Student: The starting design is an antibody Fv with these sequences: VH: EVQLVQSGAEVKKPGESLRISCKGSGYGFDLFPVEWVRQMPGKGLEWMGDIQMYFNIITYSPSFQGHVTISADKSISTAYLQWSSLKASDTAMYYCARWFITPDGEEVYWGQGTLVTVSS VL: DIVMTQTPLSLPVTPGEPASISCKSSQSLLIKGLDESALTWYLQKPGQSPQLLIYWASDRASGVPDRFSGSGSGTDFTLKISRVEAEDVGVYYCQNLYSTVYTFGQGTKLEIK

Its target is an HMA domain-containing protein from Dyadobacter: MVEIFKTNVEKPNQARILINLIQLTFNGYAATFDLEDCDKVLRIKSADCEICAKSVIRVIRQSGFQAEILEDENQTTTLYSTKLSSLFQ

Backbone model:
């Protein structure tokens, strides 16, 4: 299962720390960032369980950043999300 | 087993400085923010600000910006609230609080409170 | 800042009767792309620190009895107690977790009459 988020995370070190925090908080989640994307995309993948998007958003917001579910309204954003998924397989 | 233990009650005079502490124990203290909440005598809860220790991000309520300093020492799992010059209107109970987010839900742990009395 | 307005501010209740507390925010607390509002309820019993009751407007915290329920979305929220017990006495607060400034409501004092 995969969930895609728009964030305001800018720095690679912040992204790395958030990935670690998410993976420590949620057993079985794999997190990646695409900071070159204009939406600073966070991708969460889980093989075995449903992804709790609201809890992921809470963790990001409690860390001092912003996050929202990335909706499939923008074809450019959709293309980035698909491309990102391919890169982190 | 998560506990937040605050420093003891303080009796101070206007113009004095003060730093109070909130020491955490248990799982991942520095992973989630520590919040400070004021409760003036007979009044409601007021959010003062928070610190996310892991990212070194501090947010203040506009009402408290410039009046208090929030800080932390990760090495001893302790957050601080500090005044450089106390006023009588700073007389209040001060709570620290900490969110935990787990796969099973959310929890909030509160310190026992620190009573600060500022009087001439 | 988001202003949180609670009504009533004082709520005398006969034991065993229901109670209802309103909380209204000056801005929507709905998280974009999520059908969830960032609204939290606390109870502060006399002489105690606050305790979490409800998060995400309707999710009950661990150990909170099922007679407590939260509802609402966007700007209008309600905490209900289906049957008030003596141990429910205290001050109830809503809090916004939507912005970067997590403002509280004024509080609702629940008393047994």
């Amino acid at each position: 299962m995969v969930e895609i988020f728009k964030t305001n995370v800018e720095k690679p070190n912040q992204a790395r720390i958030l990935i670690n925090l998410i993976q420590l908080t949620f057993n079985g989640y794999a997190a990646t960032f695409d900071l070159e994307d204009c939406d600073k995309v966070l991708r969460i993948k889980s093989a075995d369980c449903e992804i709790c998007a609201k809890s992921v958003i809470r963790v990001i917001r409690q860390s001092g950043f912003q996050a929202e579910i990335l909706e499939d309204e923008n074809q450019t954003t959709t293309l980035y999300s698909t491309k990102l998924s391919s890169l982190f397989q | 087993e998560v506990q937040l233990v605050q420093s003891g009650a303080e009796v101070k005079k206007p113009g004095e400085s003060l730093r109070i502490s909130c020491k955490g124990s248990g799982y991942g203290f520095d992973l989630f923010p520590v919040e400070w909440v004021r409760q003036m005598p007979g009044k409601g809860l007021e959010w003062m600000g928070d610190i996310q220790m892991y990212f070194n991000i501090i947010t203040y309520s506009p009402s408290f910006q410039g009046h208090v300093t929030i800080s932390a020492d990760k090495s001893i799992s302790t957050a601080y609230l500090q005044w450089s010059s106390l006023k009588a209107s700073d007389t209040a109970m001060y709570y620290c609080a900490r969110w935990f987010i787990t796969p099973d839900g959310e929890e909030v742990y509160w310190g026992q409170g620190t009573l600060v009395t500022v009087s001439s | 800042d988001i202003v949180m307005t609670q009504t009533p501010l004082s709520l005398p209740v006969t034991p065993g009767e229901p109670a209802s507390i309103s909380c209204k925010s000056s801005q929507s607390l709905l998280i974009k792309g999520l059908d969830e509002s960032a609204l939290t309820w606390y109870l502060q019993k006399p002489g105690q620190s606050p305790q979490l009751l409800i998060y995400w407007a309707s999710d009950r915290a661990s150990g909170v009895p099922d007679r407590f329920s939260g509802s609402g979305s966007g700007t209008d929220f309600t905490l209900k107690i289906s049957r008030v017990e003596a141990e429910d006495v205290g001050v109830y607060y809503c809090q916004n977790l939507y912005s970067t400034v997590y403002t509280f409501g004024q509080g609702t004092k629940l008393e047994i009459k």

How does the binder sit?

Tutor: All structures and outcomes here are computed predictions, plausible but untested by experiment. Numbering is sequential along each chain, and binder residues are marked VH or VL.

VH covers a largely hydrophobic patch: VH L31 meets target L21, VH F55 lies against target I17, L18, S63 and F65, and VH P33 and W99 meet target Q62. Salt bridges join VH E106 to target R58, VL E36 and D59 to target K54, and VL K32 to target E68.

Student: Briefly, what does VH F32M with VL G33W do to binding?

Tutor: It impairs predicted binding. Both original residues only graze the target, whereas the methionine packs against target V59 and Q62, and the tryptophan against target I57, A67, E68 and I69. However, VL I31 leaves target I57 and VL K32 loses its salt bridge, which may outweigh the added packing.

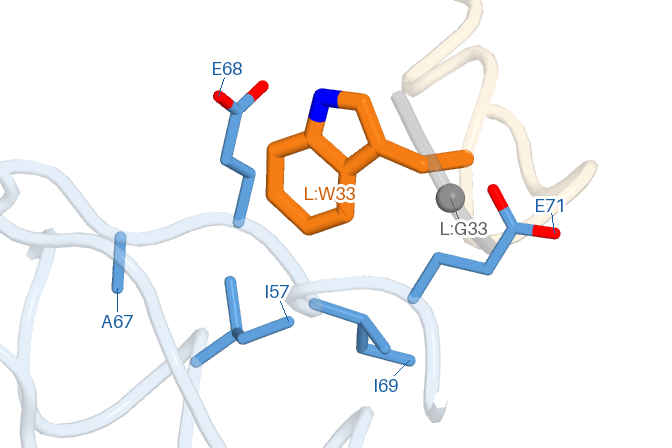
VL G33W near target I57, A67, E68 and I69, with the old side chain gray, the new one orange and target residues blue. Dashes in these pictures mark polar contacts in a single prediction; some don't hold up in repeat predictions, and the text doesn't count them.

Student: Were the binder to carry VH I57R and E106Y, how would it fare?

Tutor: Far worse than the start, by prediction. The isoleucine rests on target F65 and the glutamate pairs with target R58. The variant cannot be placed reliably, so its contacts are unknown. Putting charge on a hydrophobic patch and removing a salt bridge could both hurt.

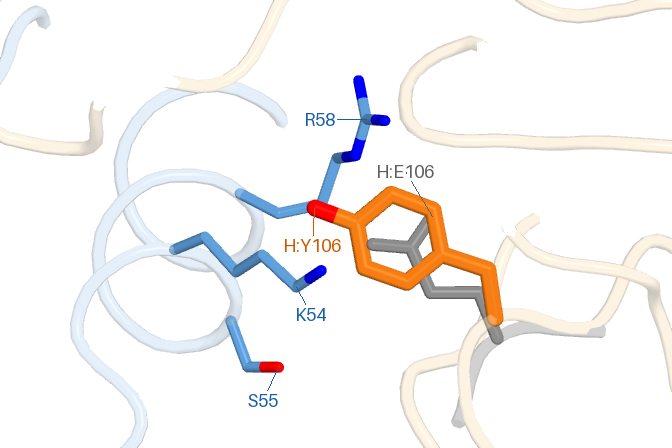
VH E106Y, laid onto the earlier design's pose, near target K54, S55 and R58.

Student: Does VH P103R reduce affinity?

Tutor: No, predicted affinity increases, and this variant becomes the current lead. The CDR-H3 proline rests on target F26. Arginine instead reaches target Y29 and C49 and hydrogen-bonds to the backbone of target N27, so its length and polar tip may suit this edge of the site.

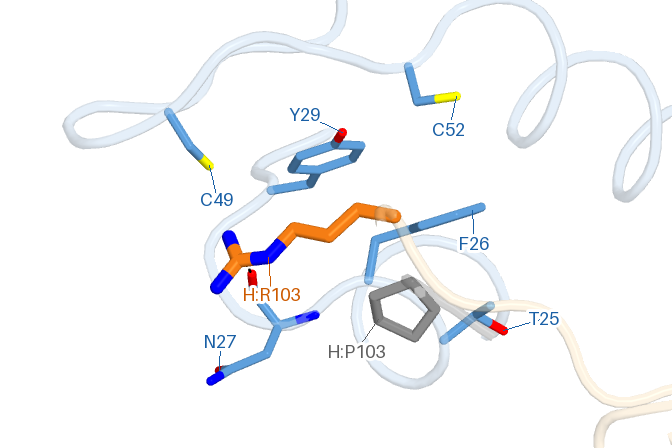
VH P103R near target F26, N27, Y29 and C49.

Student: Suppose I say VH L31F with VL L97T would impair recognition. True?

Tutor: True, as modelled. In CDR-H1, phenylalanine meets target L21 and L24 as leucine does. In CDR-L3, threonine turns a glancing contact with target R58 into hydrogen bonding. The cost may lie elsewhere: VH F32, Y54 and R103 lose target T25, L21 and Y29, respectively.

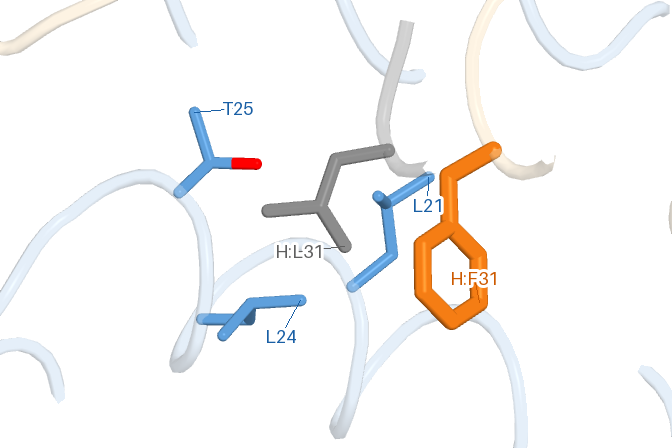
VH L31F near target L21, L24 and T25.

Student: Tell me whether VH L31F alone binds better or worse than the current lead.

Tutor: Worse, in the prediction. The ring keeps target L21 and L24, but again VH F32 loses target T25 and VH Y54 loses target L21. In this setting, the extra bulk seems to unsettle its neighbours.

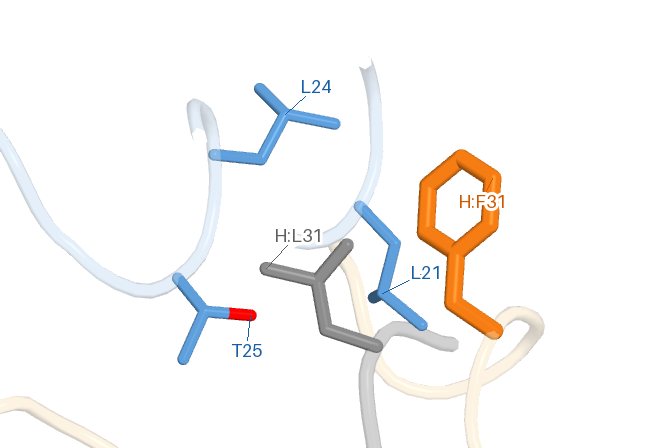
VH L31F beside target L21, L24 and T25.

Student: In your opinion, does VH L31P with VL L97F push affinity up or down?

Tutor: Down, as computed. Proline keeps target L21 but gives up L24, while phenylalanine packs more fully than leucine on target R58. VH Y54 and F55 also shed contacts. Thinner packing on the hydrophobic patch may be responsible, but the replacements cannot be separated.

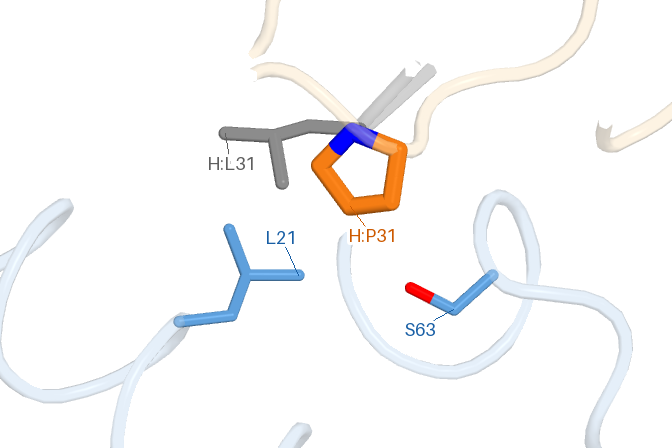
VH L31P near target L21 and S63, with the old binder laid onto the new pose.

Student: In short, VL L97A and binding?

Tutor: Predicted binding suffers. Leucine only brushes target R58 and R61, while alanine makes a backbone hydrogen bond to that same R58, and VL I31 regains target I57. These contacts do not explain the decline.

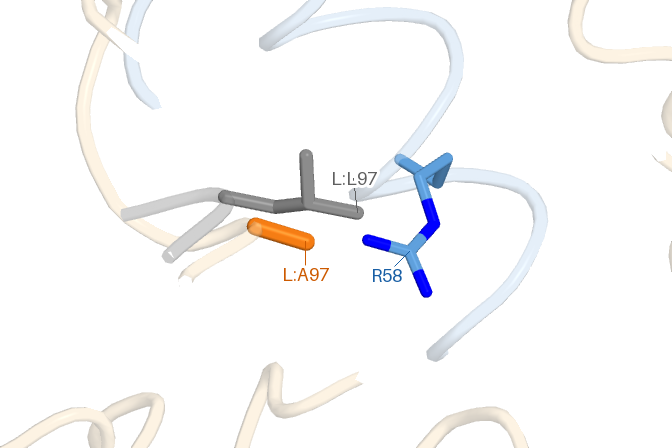
VL L97A beside target R58.

Student: How would VH F32Y fare against the current lead?

Tutor: It is expected to do worse. Phenylalanine packs on target T25; tyrosine hydrogen-bonds to it and leans on target L21. Meanwhile, VH Y54 loses target L21 and VH W99 loses target R58, so accommodating the hydroxyl may cost packing elsewhere.

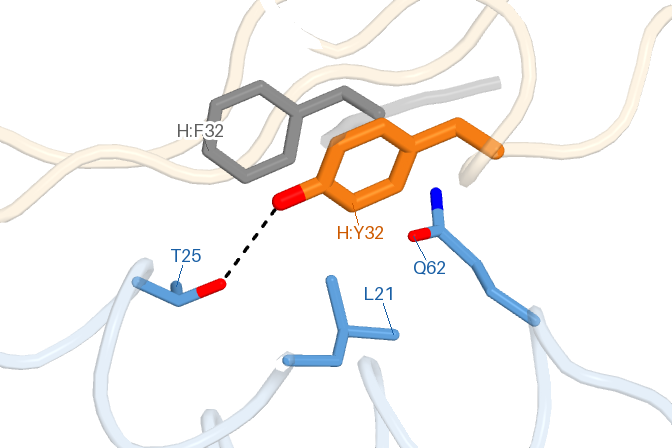
VH F32Y near target L21, T25 and Q62.

Student: Does VH L31F with VH P33K lower affinity?

Tutor: No, predicted affinity rises, and both join VH R103 in the current lead. VH F31 meets target I17 and L21, where leucine meets target L21 and L24. Lysine keeps proline's contact with target Q62, adds a backbone-to-backbone hydrogen bond there, touches target G64 and bonds to the backbone of target R61. VH F32 shifts onto target L21, V59 and Q62.

Since VH L31F alone is unfavorable, the lysine appears decisive, by itself or in combination. Unlike proline, it has a backbone NH to donate and may let CDR-H1 settle differently.

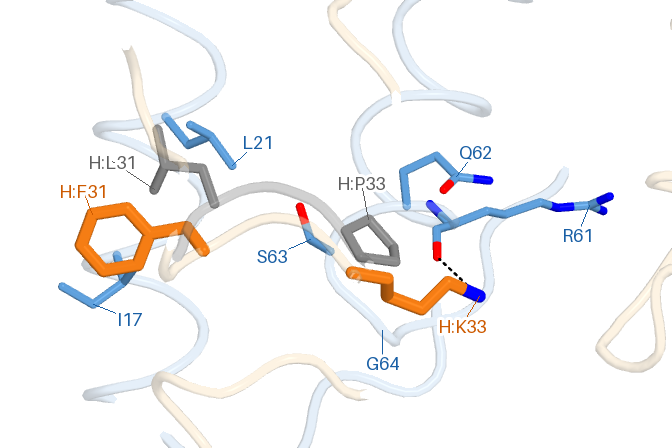
VH L31F and P33K near target I17, L21, R61, Q62 and G64, with the old binder laid onto the new pose.

Student: True or false: VH F32Y with VL G33Q would impair recognition?

Tutor: False; predicted recognition stays steady, and the current lead stands. Tyrosine now preserves phenylalanine's contacts with target L21, V59 and Q62, perhaps explaining why it is tolerated here. Glutamine meets target I69 more fully than glycine, while VL K32 loses its salt bridge.

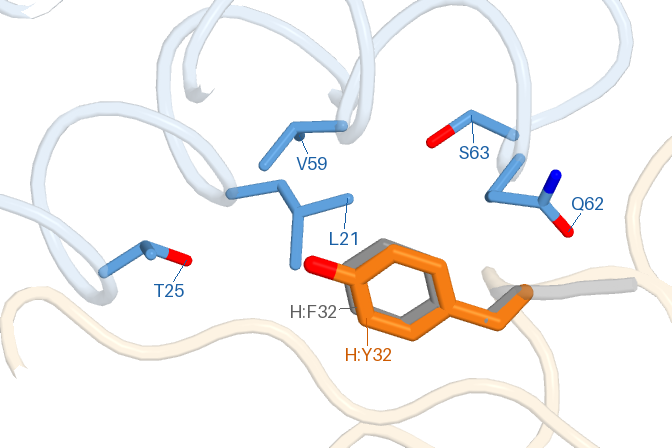
VH F32Y near target L21, V59 and Q62.

Student: Does VH Y54L with VH I101V leave binding better or worse?

Tutor: Neither; modelled binding is about equal. In CDR-H2, leucine only skims target I17, where tyrosine packs. In CDR-H3, valine keeps target R58 and V59 but loses Q62. The trimmed bulk seems dispensable, though neither replacement is kept.

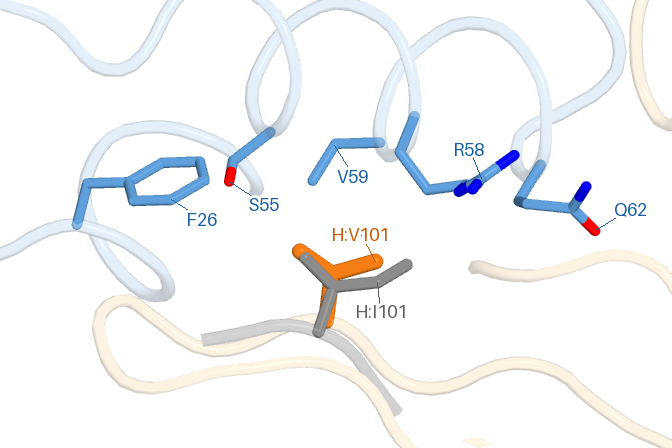
VH I101V near target R58, V59 and Q62.

Student: Which way does VL L97T alone push affinity?

Tutor: Neither way, by prediction, so leucine stays. Both side chains make only marginal contact around target R58. VL Y102 gains a hydrogen bond to target Q62 while VH K33 loses its bond to target R61, possibly an even trade.

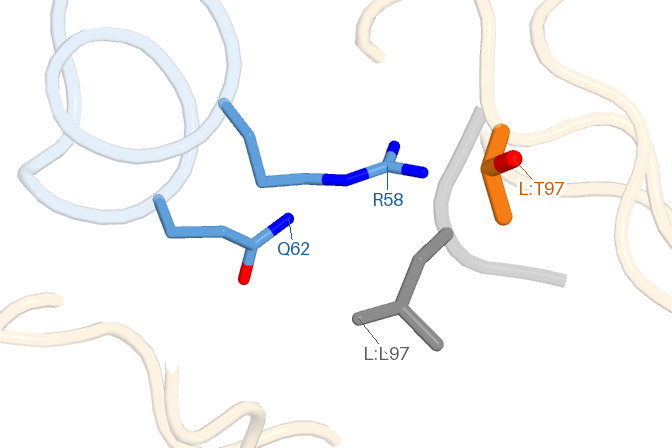
VL L97T near target R58 and Q62.

Student: Briefly, how does VH Q52Y with VL Y98D affect binding?

Tutor: It greatly impairs predicted binding. Tyrosine retains glutamine's packing on target S63 and G64 but loses the hydrogen bond to that serine's backbone. Aspartate keeps the backbone bond to target R61 and adds a salt bridge. The lost bond, crowding in CDR-H2 or removal of the VL ring could matter, but the contacts hardly explain so large a drop.

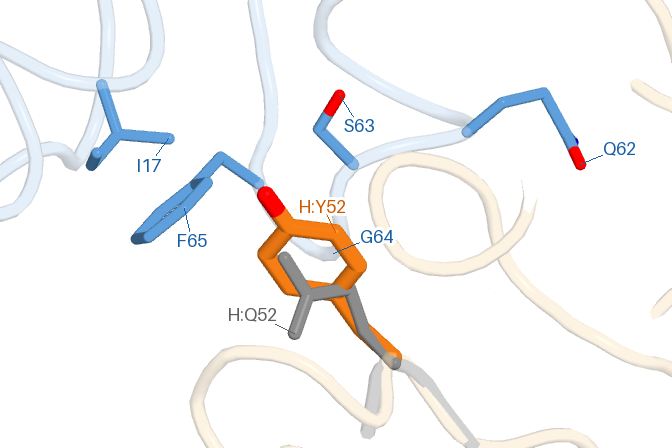
VH Q52Y near target S63, G64 and F65.

Student: Were the binder to carry VH F31L and Y54F, how would it compare?

Tutor: It is expected to be on par with the current lead, which stays. The restored leucine covers target I17 and L21 as phenylalanine does, and VH F54 holds target I17 without the hydroxyl. This supports the inference that VH K33 matters more than VH F31.

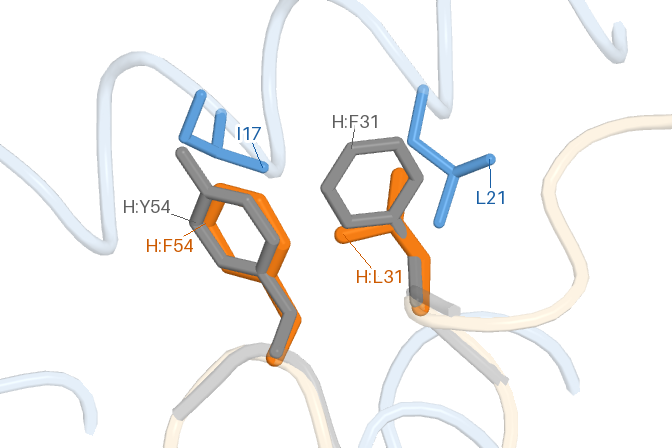
VH F31L and Y54F near target I17 and L21.

Student: Does VL I31L with VL A38D reduce affinity?

Tutor: No, computed affinity increases, and both CDR-L1 replacements enter the current lead. Leucine packs against target I57, which isoleucine only grazes. Alanine has no stable contact, whereas aspartate forms a salt bridge with target R58, already paired with VH E106. Better charge matching and closer packing are both plausible causes; neither is isolated.

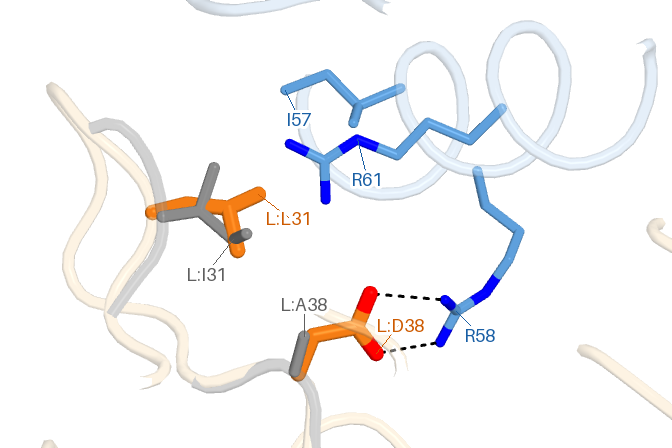
VL I31L and A38D near target I57, R58 and R61.

Student: Is it true that VH D30L with VL L97T would impair recognition?

Tutor: No, predicted recognition holds steady, and neither is adopted. VH position 30 makes no lasting contact with either side chain, and threonine, like leucine, only brushes target R58, so little changes at the interface.

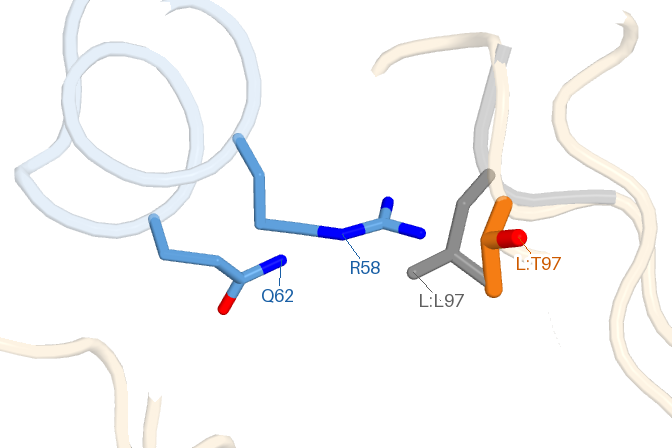
VL L97T beside target R58 and Q62.

Student: Tell me whether VH I101V with VL T100P binds better or worse.

Tutor: Neither, as modelled, so the current lead remains. Valine again gives up target Q62 while keeping R58 and V59. Proline, like threonine, sits at the fringe of target Q66, where side-chain identity may matter little.

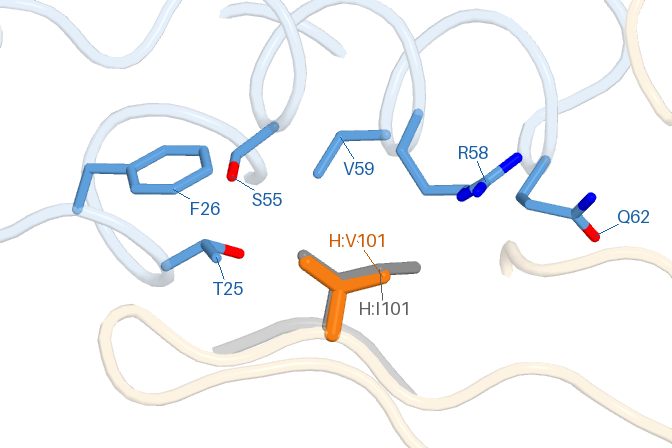
VH I101V beside target R58, V59 and Q62.

Student: Would you say VH G28I with VH I101V moves affinity up or down?

Tutor: Predicted affinity moves in neither direction, and the pair is not kept. Isoleucine reaches target L21 where glycine has no stable contact, but VH F31 loses that same residue, suggesting a mere exchange. Valine again holds target R58 and V59 without Q62.

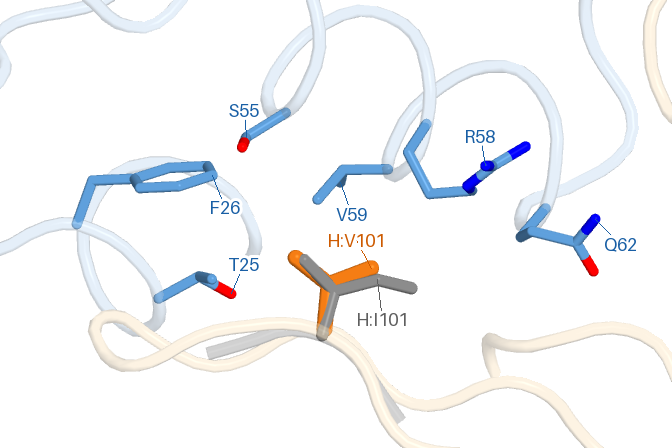
VH I101V with target F26, R58, V59 and Q62.

Student: Which design is best overall?

Tutor: The one carrying VH L31F, P33K and P103R with VL I31L and A38D. It is predicted to bind far better than the start, with a confidently modelled interface. Its sequences are: VH: EVQLVQSGAEVKKPGESLRISCKGSGYGFDFFKVEWVRQMPGKGLEWMGDIQMYFNIITYSPSFQGHVTISADKSISTAYLQWSSLKASDTAMYYCARWFITRDGEEVYWGQGTLVTVSS VL: DIVMTQTPLSLPVTPGEPASISCKSSQSLLLKGLDESDLTWYLQKPGQSPQLLIYWASDRASGVPDRFSGSGSGTDFTLKISRVEAEDVGVYYCQNLYSTVYTFGQGTKLEIK

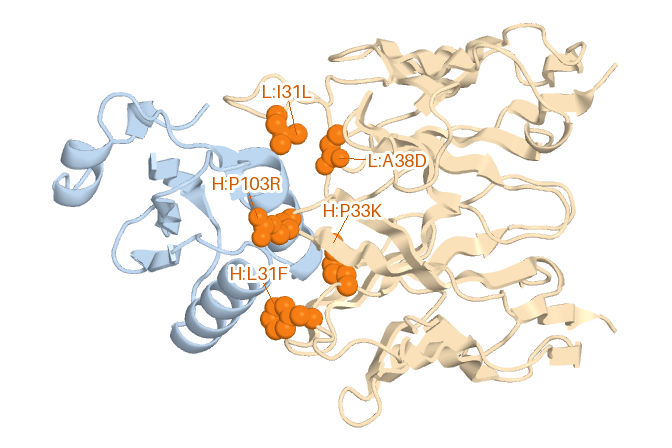
The whole final complex, with the target pale blue, the binder pale orange and side chains that differ from the start as orange spheres.

Student: What does this target want from a binder?

Tutor: The predictions favor acidic side chains facing its basic helix: VH E106 and VL D38 at target R58, and VL E36 and D59 at target K54. VH W99, VL W56 and VL L34 pack around those charges, VL L31 meets target I57, and VL K32 pairs with target E68.

They also favor hydrophobic cover over target I17, L21, V59 and F65, supplied by VH F29, F31, F32, Y54, F55, I57 and I101, with some freedom of size at VH positions 31, 54 and 101. Near target Q62, they prefer lysine to proline at VH 33, probably for its backbone bond. Arginine at VH 103 helps when introduced, although it is not among the final design's main contacts.

They discourage replacing VH I57 and E106 together with arginine and tyrosine, pairing VH Q52Y with VL Y98D or VH F32M with VL G33W, and shrinking VL L97 to alanine. Extra bulk at VH 31 or 32 is also disfavored while VH P33 remains. A new contact is best judged together with what its neighbours lose.